Scientist: How does a small helical binder hold on to a surface that mixes aromatic rings with charged and polar side chains? It has to cover the greasy parts without stranding the polar ones away from water. Our target is a YCII-related domain-containing protein from Helicobacter, and the binder has 88 residues.

Target sequence: MANLFIIEVNYTASLEVIDSIVGEHRAYLAKGYEQGFLLASGPRNPKTGGIIIGRFPSLESVQEFTKNDPYNLKNAATYNIIEFSPVLHNEAINGFCGK

Starting binder: MRYLSAEEAKRLFERLSKIVFRAMLEIEDEEVYADVFVLENMIIGGLYSSLSEEELNEKAEEIFERIERLKEKHPEYRGLFERLEALA

Modelled complex:
């Protein structure tokens, strides 16, 4: 069972600035869904940031992934990375958790 | 590496990403895969961010510096990194 990562995205800029970058951020994340390492992502409630959930080959890889996020490249967010073992999970994601 | 227009840099990143992503499908060594994964994320970060021409050139320099380090670190994959260097 492979470990998963939760990336907490914490906005450090106004929502106006975040809105100006969100298209680029989503395009960047779209490649992660296409390449198969992202599971789900979206804004938090309250809208102080977002959450990204995925599998990554190493801690360095998830750190570099966040470093190259358009929000980070434009100094609009900081990140907290949480790794966990999905010992219980819905069968719909068996393939995601097994590889 | 010569200075690139923004258009040239974006085309370079597209060509790099095509080769790198294709290679990732066949890499079985976990350490090599993780290193190449990092390289791919640097490239697509450059593709999908509204970076200035100067910033795109800085990103390109970072990418090729990493390619050189990976070539030395993983001599069994030298051919891949030499293909990427050839695009410079």
């Amino acid at each position: 069972m492979a470990n998963l990562f939760i990336i907490e995205v914490n906005y450090t800029a106004s929502l106006e600035v975040i809105d100006s970058i969100v298209g680029e951020h989503r395009a960047y994340l779209a490649k992660g869904y296409e390449q198969g390492f992202l599971l789900a992502s979206g804004p938090r409630n309250p809208k102080t940031g977002g959450i990204i959930i995925g599998r990554f080959p190493s801690l360095e890889s998830v750190q570099e992934f966040t470093k190259n996020d358009p929000y980070n490249l434009k100094n609009a967010a900081t990140y907290n990375i949480i790794e966990f073992s999905p010992v219980l999970h819905n069968e719909a994601i068996n393939g995601f958790c097994g590889k | 590496m010569r200075y690139l227009s923004a258009e040239e840099a974006k085309r370079l990143f597209e060509r790099l990403s095509k080769i790198v992503f294709r290679a990732m499908l066949e890499i079985e060594d976990e350490e090599v895969y993780a290193d190449v994964f990092v390289l791919e994320n640097m490239i697509i970060g450059g593709l999908y961010s509204s970076l200035s021409e100067e910033e795109l050139n800085e990103k390109a320099e970072e990418i090729f510096e990493r390619i050189e380090r990976l070539k030395e670190k993983h001599p069994e994959y030298r051919g891949l990194f030499e293909r990427l260097e050839a695009l410079a």

Colleague: The binder's second helix lies across the site, with support from the other helices and a loop. All structures and outcomes here are computational estimates, and none has been measured. Each step changes the binder and is compared with the reference, the best design so far.

Scientist: What does Glu40Gln + Asn41Ser do, in the second helix?

Colleague: The modelled interaction gets much stronger, and this becomes the reference. Position 40 still hydrogen-bonds to the target's Gln35, now without a charge, and the smaller Ser41 still touches its Phe65. Further along, the binder's Tyr48, Ser49 and Ser50 gain contacts with the target's Tyr28, Pro70 and Lys74, respectively. The helix may settle better, though neither change can be credited alone.

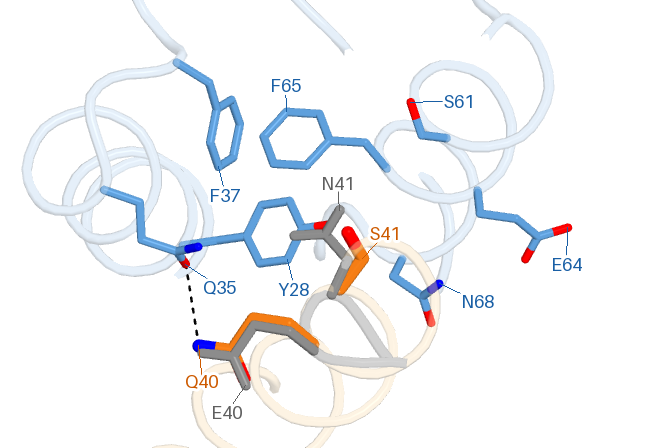
Glu40Gln + Asn41Ser near the target's Gln35 and Phe65, with old side chains gray, new ones orange and target residues blue. Here and below, any dashes link polar atoms that lie close in one sampled model; only those that persist from model to model count as bonds in the text.

Scientist: And Phe21Asp, in the first helix?

Colleague: It scores far below the reference. The ring that rested on the target's Gln35 is gone, and the binder adopts another pose, with Asp21 against the target's Gly98. A short carboxylate is probably a poor substitute for a broad, uncharged face.

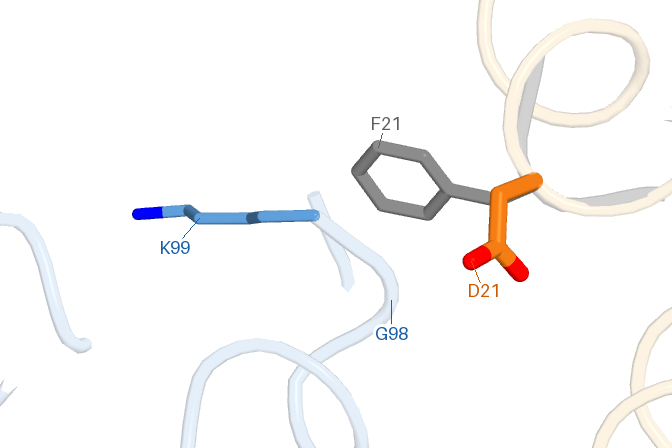
Phe21Asp by the target's Gly98 and Lys99, with the old binder laid onto the new pose.

Scientist: What about Ile44Thr, in the second helix?

Colleague: That is expected to enhance affinity, so it joins the first two changes in the reference. Threonine lies against the target's Tyr28 and Lys31, just as isoleucine does, so the contacts don't explain the gain. Possibly a smaller branched side chain with a hydroxyl suits these partly polar neighbours.

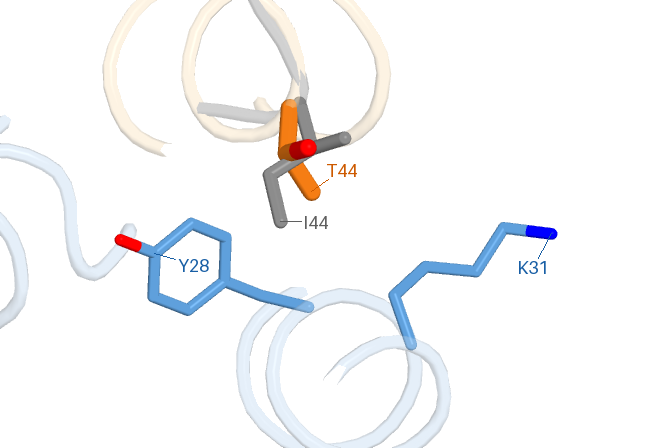
Ile44Thr beside the target's Tyr28 and Lys31.

Scientist: How does Phe21His compare?

Colleague: It scores about level, and the reference keeps phenylalanine. Histidine still rests on the target's Gln35 and adds a hydrogen bond to it. A flat ring may be what matters here, with the new bond perhaps only repaying the cost of taking polar groups out of water.

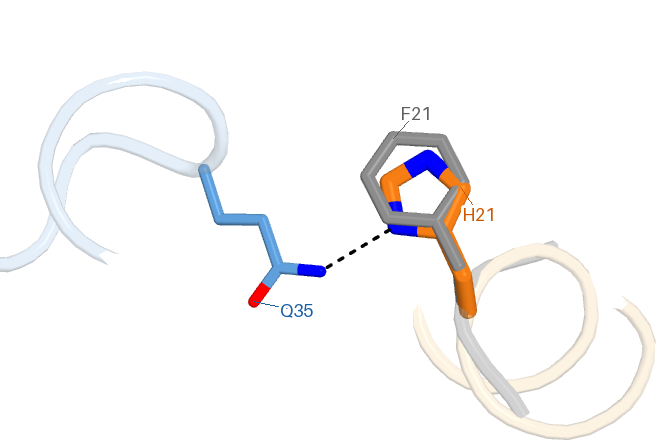
Phe21His against the target's Gln35.

Scientist: What happens with Arg66Tyr, in the third helix?

Colleague: The modelled interaction gets weaker. Arginine forms a salt bridge with the target's Glu60, whereas neutral tyrosine finds no lasting partner. The binder's Phe21 gains the target's Glu34, but its Val38, Ser49 and Ser50 lose the target's Glu60, Pro70 and Lys74. The charge pair may help position the whole binder.

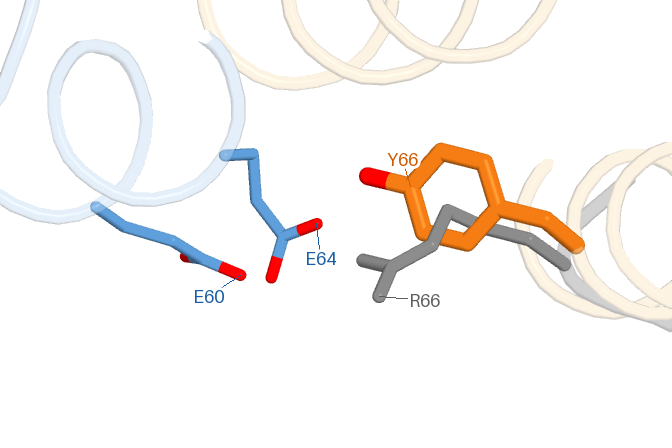
Arg66Tyr near the target's Glu60 and Glu64.

Scientist: And Ser50Gly, in the loop after the second helix?

Colleague: It is predicted to destabilize the complex greatly. Serine hydrogen-bonds to the target's Glu24 through both backbone and side chain, and also to its Lys74. Glycine only grazes them, and a new bond from the binder's Ser49 backbone to Lys74 does not compensate. Losing the hydroxyl, and perhaps loosening the loop, is the likely cost.

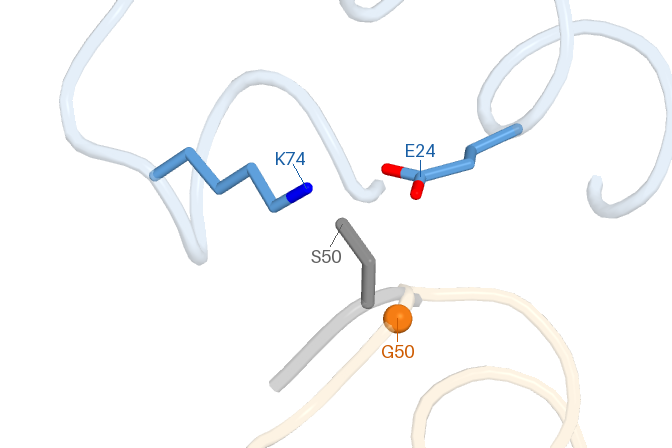
Ser50Gly near the target's Glu24 and Lys74.

Scientist: What comes of Phe21Pro + Phe37Leu?

Colleague: The pair falls far below the reference, with no reliable pose. In the reference, the binder's Phe37 sits among the target's own Phe37, Phe56, Pro57 and Ser61. Leucine would offer that patch less surface, while proline would remove the ring on the target's Gln35 and could disrupt the first helix. Either might be responsible.

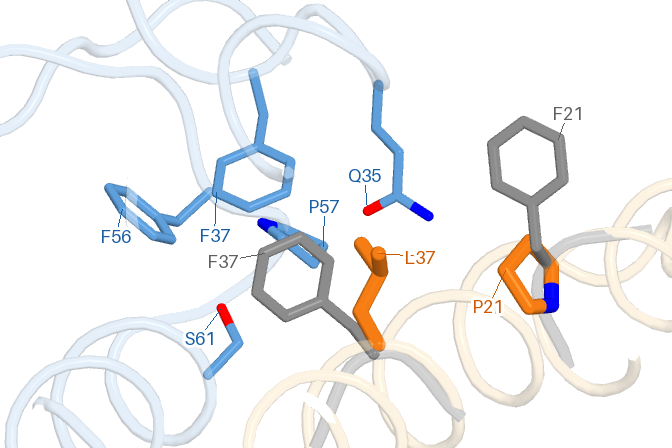
Phe21Pro + Phe37Leu laid onto the earlier pose, near the target's Gln35, Phe37 and Phe56.

Scientist: And Phe21Met + Lys59Tyr, in the first and third helices?

Colleague: Expected affinity drops sharply. Methionine touches the target's Glu34 and Gln35, and tyrosine keeps lysine's hydrogen bond to its Asn68. However, the binder's Gln40 loses its bond to Gln35, and Ser49 and Ser50 lose the target's Pro70 and Lys74. Replacements that preserve local contacts can apparently still disturb distant ones.

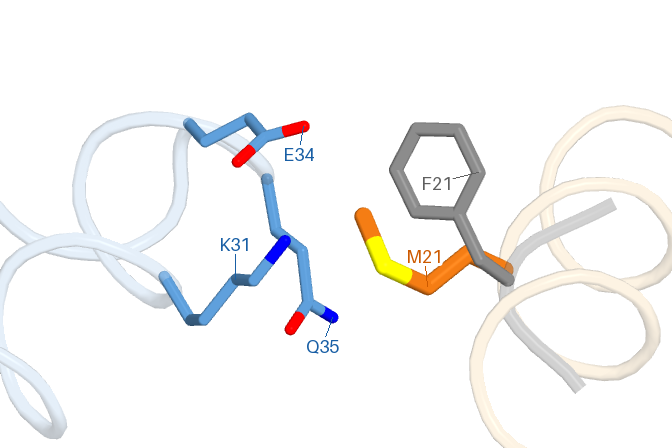
Phe21Met beside the target's Lys31, Glu34 and Gln35.

Scientist: What about Gly45Asp + Tyr48Trp, both in the second helix?

Colleague: They score far below the reference, and no dependable complex emerges. Gly45 just skims the target's Tyr28, Asn68 and Leu73, while Tyr48 lies on its Ala27 and Lys31. A carboxylate where there was no side chain could crowd the interface, as could the larger ring.

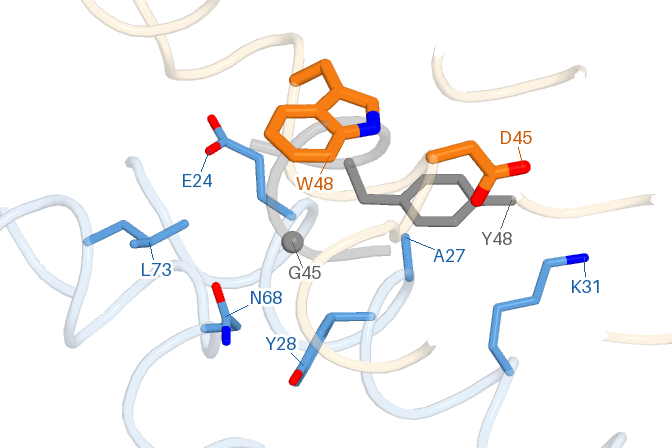
Gly45Asp + Tyr48Trp laid onto the earlier pose, near the target's Ala27, Tyr28, Lys31 and Asn68.

Scientist: How does Ala34Gln + Ser50Val fare?

Colleague: The modelled interaction becomes much weaker. Position 34, in the second helix, trades contact with the target's Pro57 for packing and a hydrogen bond at its Ser58. Valine touches the target's Glu24 and Lys74 but bonds to neither. That echoes the glycine result, although Gln34 may share the blame.

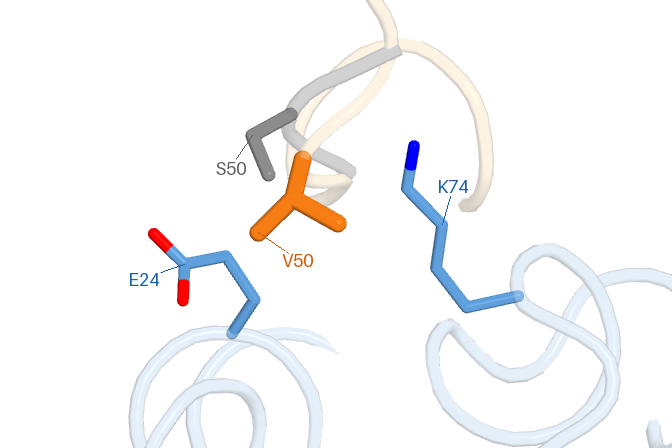
Ser50Val beside the target's Glu24 and Lys74.

Scientist: And Met42Leu + Tyr48Asp?

Colleague: A large loss of affinity is predicted, and the binder's placement becomes uncertain. Met42, also in the second helix, normally lies against the target's Asn68, and branched leucine may fit differently. Aspartate would remove the ring covering the target's Ala27 and Lys31 and put negative charge near its Glu24. The two effects can't be separated.

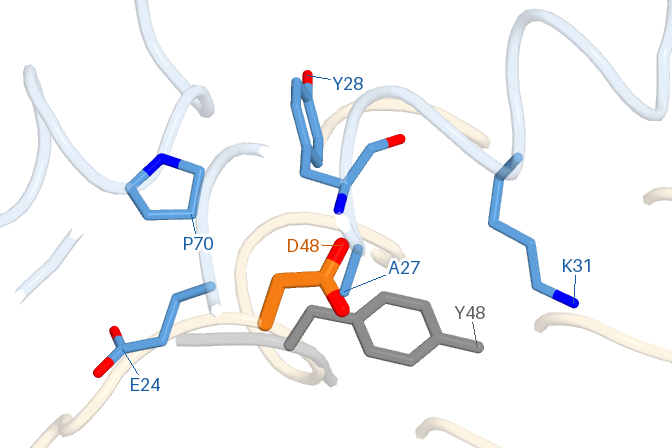
Tyr48Asp laid onto the earlier pose, near the target's Glu24, Ala27 and Lys31.

Scientist: What does Leu51Phe + Arg66Glu do?

Colleague: It is predicted to destabilize the complex severely, leaving no trustworthy pose. In the reference, the loop's Leu51 meets the target's Leu73, where a ring might be too bulky. Glutamate at 66 would also replace attraction to the target's Glu60 with repulsion.

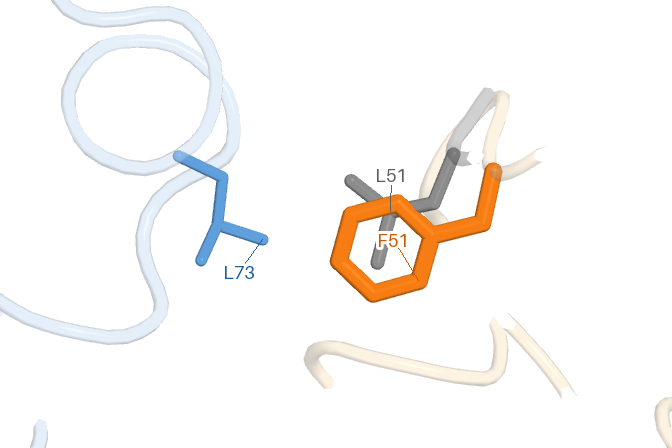
Leu51Phe by the target's Leu73.

Scientist: What about Phe37Val + Met42Leu?

Colleague: This scores well below the reference, a large drop. Valine keeps the target's Phe37, Pro57 and Ser61 but no longer reaches Phe56, and leucine only brushes its Glu64 and Asn68. The binder's Gln40 and Thr44 lose the target's Gln35 and Lys31. Its Met24 and Ser41 gain contacts, but its Glu62 comes close to the target's like-charged Glu64. The shorter side chains seem to let the interface shift.

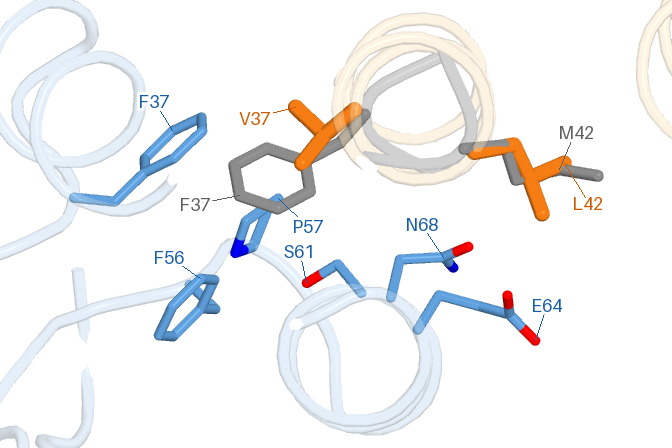
Phe37Val + Met42Leu near the target's Phe37, Phe56, Pro57 and Asn68.

Scientist: And Phe21Asp again, now with Thr44 in place?

Colleague: The modelled interaction is again much weaker, this time without any convincing pose. Both backgrounds point to a need for the ring against the target's Gln35, though it may also support the binder's own fold.

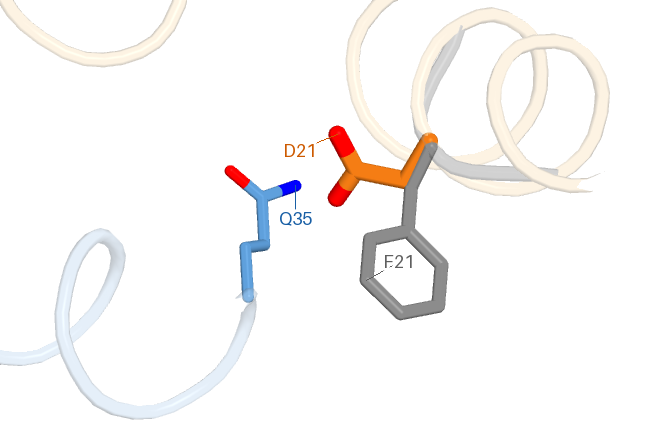
Phe21Asp laid onto the earlier pose, by the target's Gln35.

Scientist: What follows from Ser49Lys + Arg66Asn?

Colleague: Together they are expected to reduce affinity greatly, and the binding arrangement is unresolved. Little Ser49 sits against the target's Pro70, where a long, charged lysine may not fit. Asparagine, meanwhile, cannot form the salt bridge to the target's Glu60.

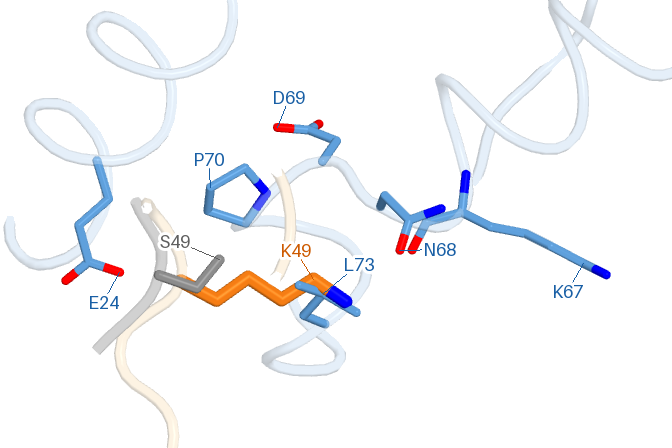
Ser49Lys laid onto the earlier pose, near the target's Glu24, Pro70 and Leu73.

Scientist: And Phe37Ile + Lys59Arg?

Colleague: That combination scores far below the reference and has no credible pose. Arginine keeps the charge but might not reproduce lysine's bond to the target's Asn68. Isoleucine gives up the ring facing the target's Phe37 and Phe56. Each aliphatic replacement at the binder's position 37 accompanies a large loss, though always alongside another change.

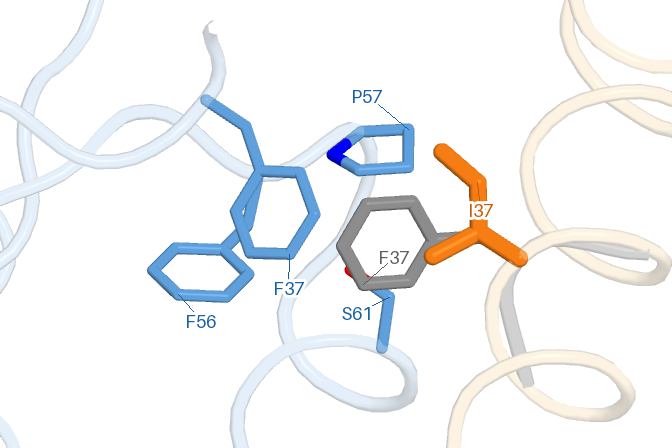
Phe37Ile laid onto the earlier pose, near the target's Phe37, Phe56, Pro57 and Ser61.

Scientist: What does Ser41Thr do?

Colleague: It is predicted to destabilize the complex substantially. In the current reference, serine only lightly touches the target's Tyr28, Glu64, Phe65 and Asn68, whereas threonine presses on the last three. The binder's Met42 moves from Asn68 to Glu64, and its loop loses the target's Pro70 and Lys74. The extra methyl may act as a wedge, adding local contact at the expense of the overall fit.

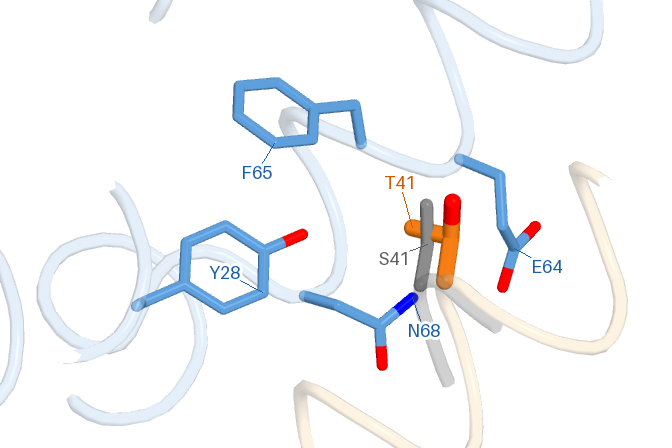
Ser41Thr among the target's Tyr28, Glu64, Phe65 and Asn68.

Scientist: And Val38Phe, in the second helix?

Colleague: Predicted affinity falls steeply, and the binder has no well-defined position. Valine nestles against the target's Glu60, Ser61 and Glu64. That polar stretch of helix probably has no room for a large ring.

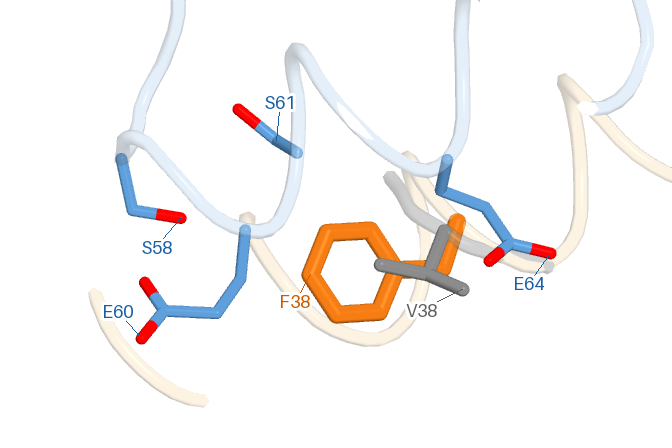
Val38Phe near the target's Ser58, Glu60, Ser61 and Glu64.

Scientist: How about Ala34Asn?

Colleague: The modelled interaction weakens. Asparagine keeps alanine's contact with the target's Pro57 and adds hydrogen bonds to its Ser58 and Glu60, while the binder's Phe21 gains the target's Glu34. But the binder's Arg66 loses its salt bridge, and Ser50 its bond to the target's Lys74. Asparagine may compete with arginine for Glu60.

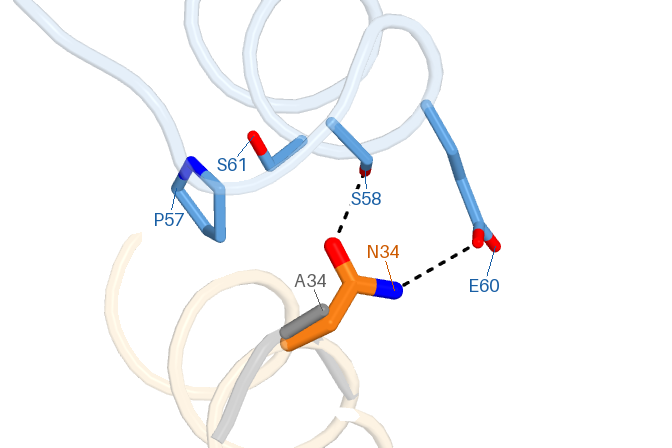
Ala34Asn near the target's Pro57, Ser58 and Glu60.

Scientist: Which design is best overall?

Colleague: The one carrying Glu40Gln + Asn41Ser + Ile44Thr. It scores far above the start, and its interface is predicted with confidence.

Final binder: MRYLSAEEAKRLFERLSKIVFRAMLEIEDEEVYADVFVLQSMITGGLYSSLSEEELNEKAEEIFERIERLKEKHPEYRGLFERLEALA

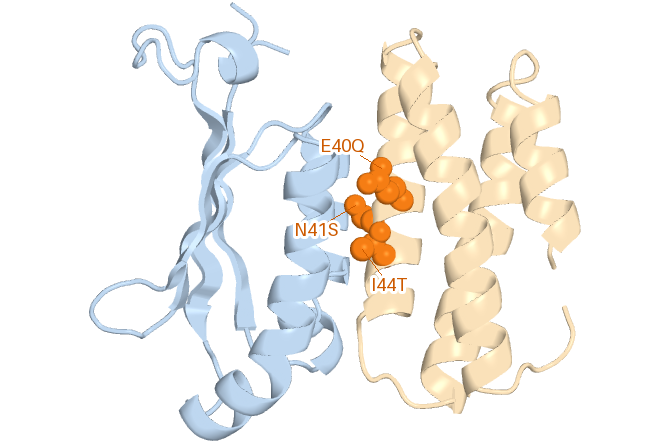
The whole final complex, target pale blue and binder pale orange, with side chains that differ from the start as orange spheres.

Scientist: So what does this target want from a binder?

Colleague: The predictions favor a close-lying second helix with compact side chains: Ala34, Val38, Ser41, Thr44 and probably Gly45. Neutral Gln40 suits the target's Gln35, though its benefit is not separated from Ser41's. They favor a flat ring at 21, phenylalanine or histidine. Less certainly, since those changes come in pairs, they favor Phe37 on the target's aromatic patch and Tyr48 over its Ala27 and Lys31.

Two polar anchors appear to hold the arrangement: the binder's Ser50 bonding to the target's Glu24 and Lys74, and its Arg66 pairing with the target's Glu60. Avoid extra bulk at 38 and 41, aspartate at 21, and new local contacts that cost either anchor.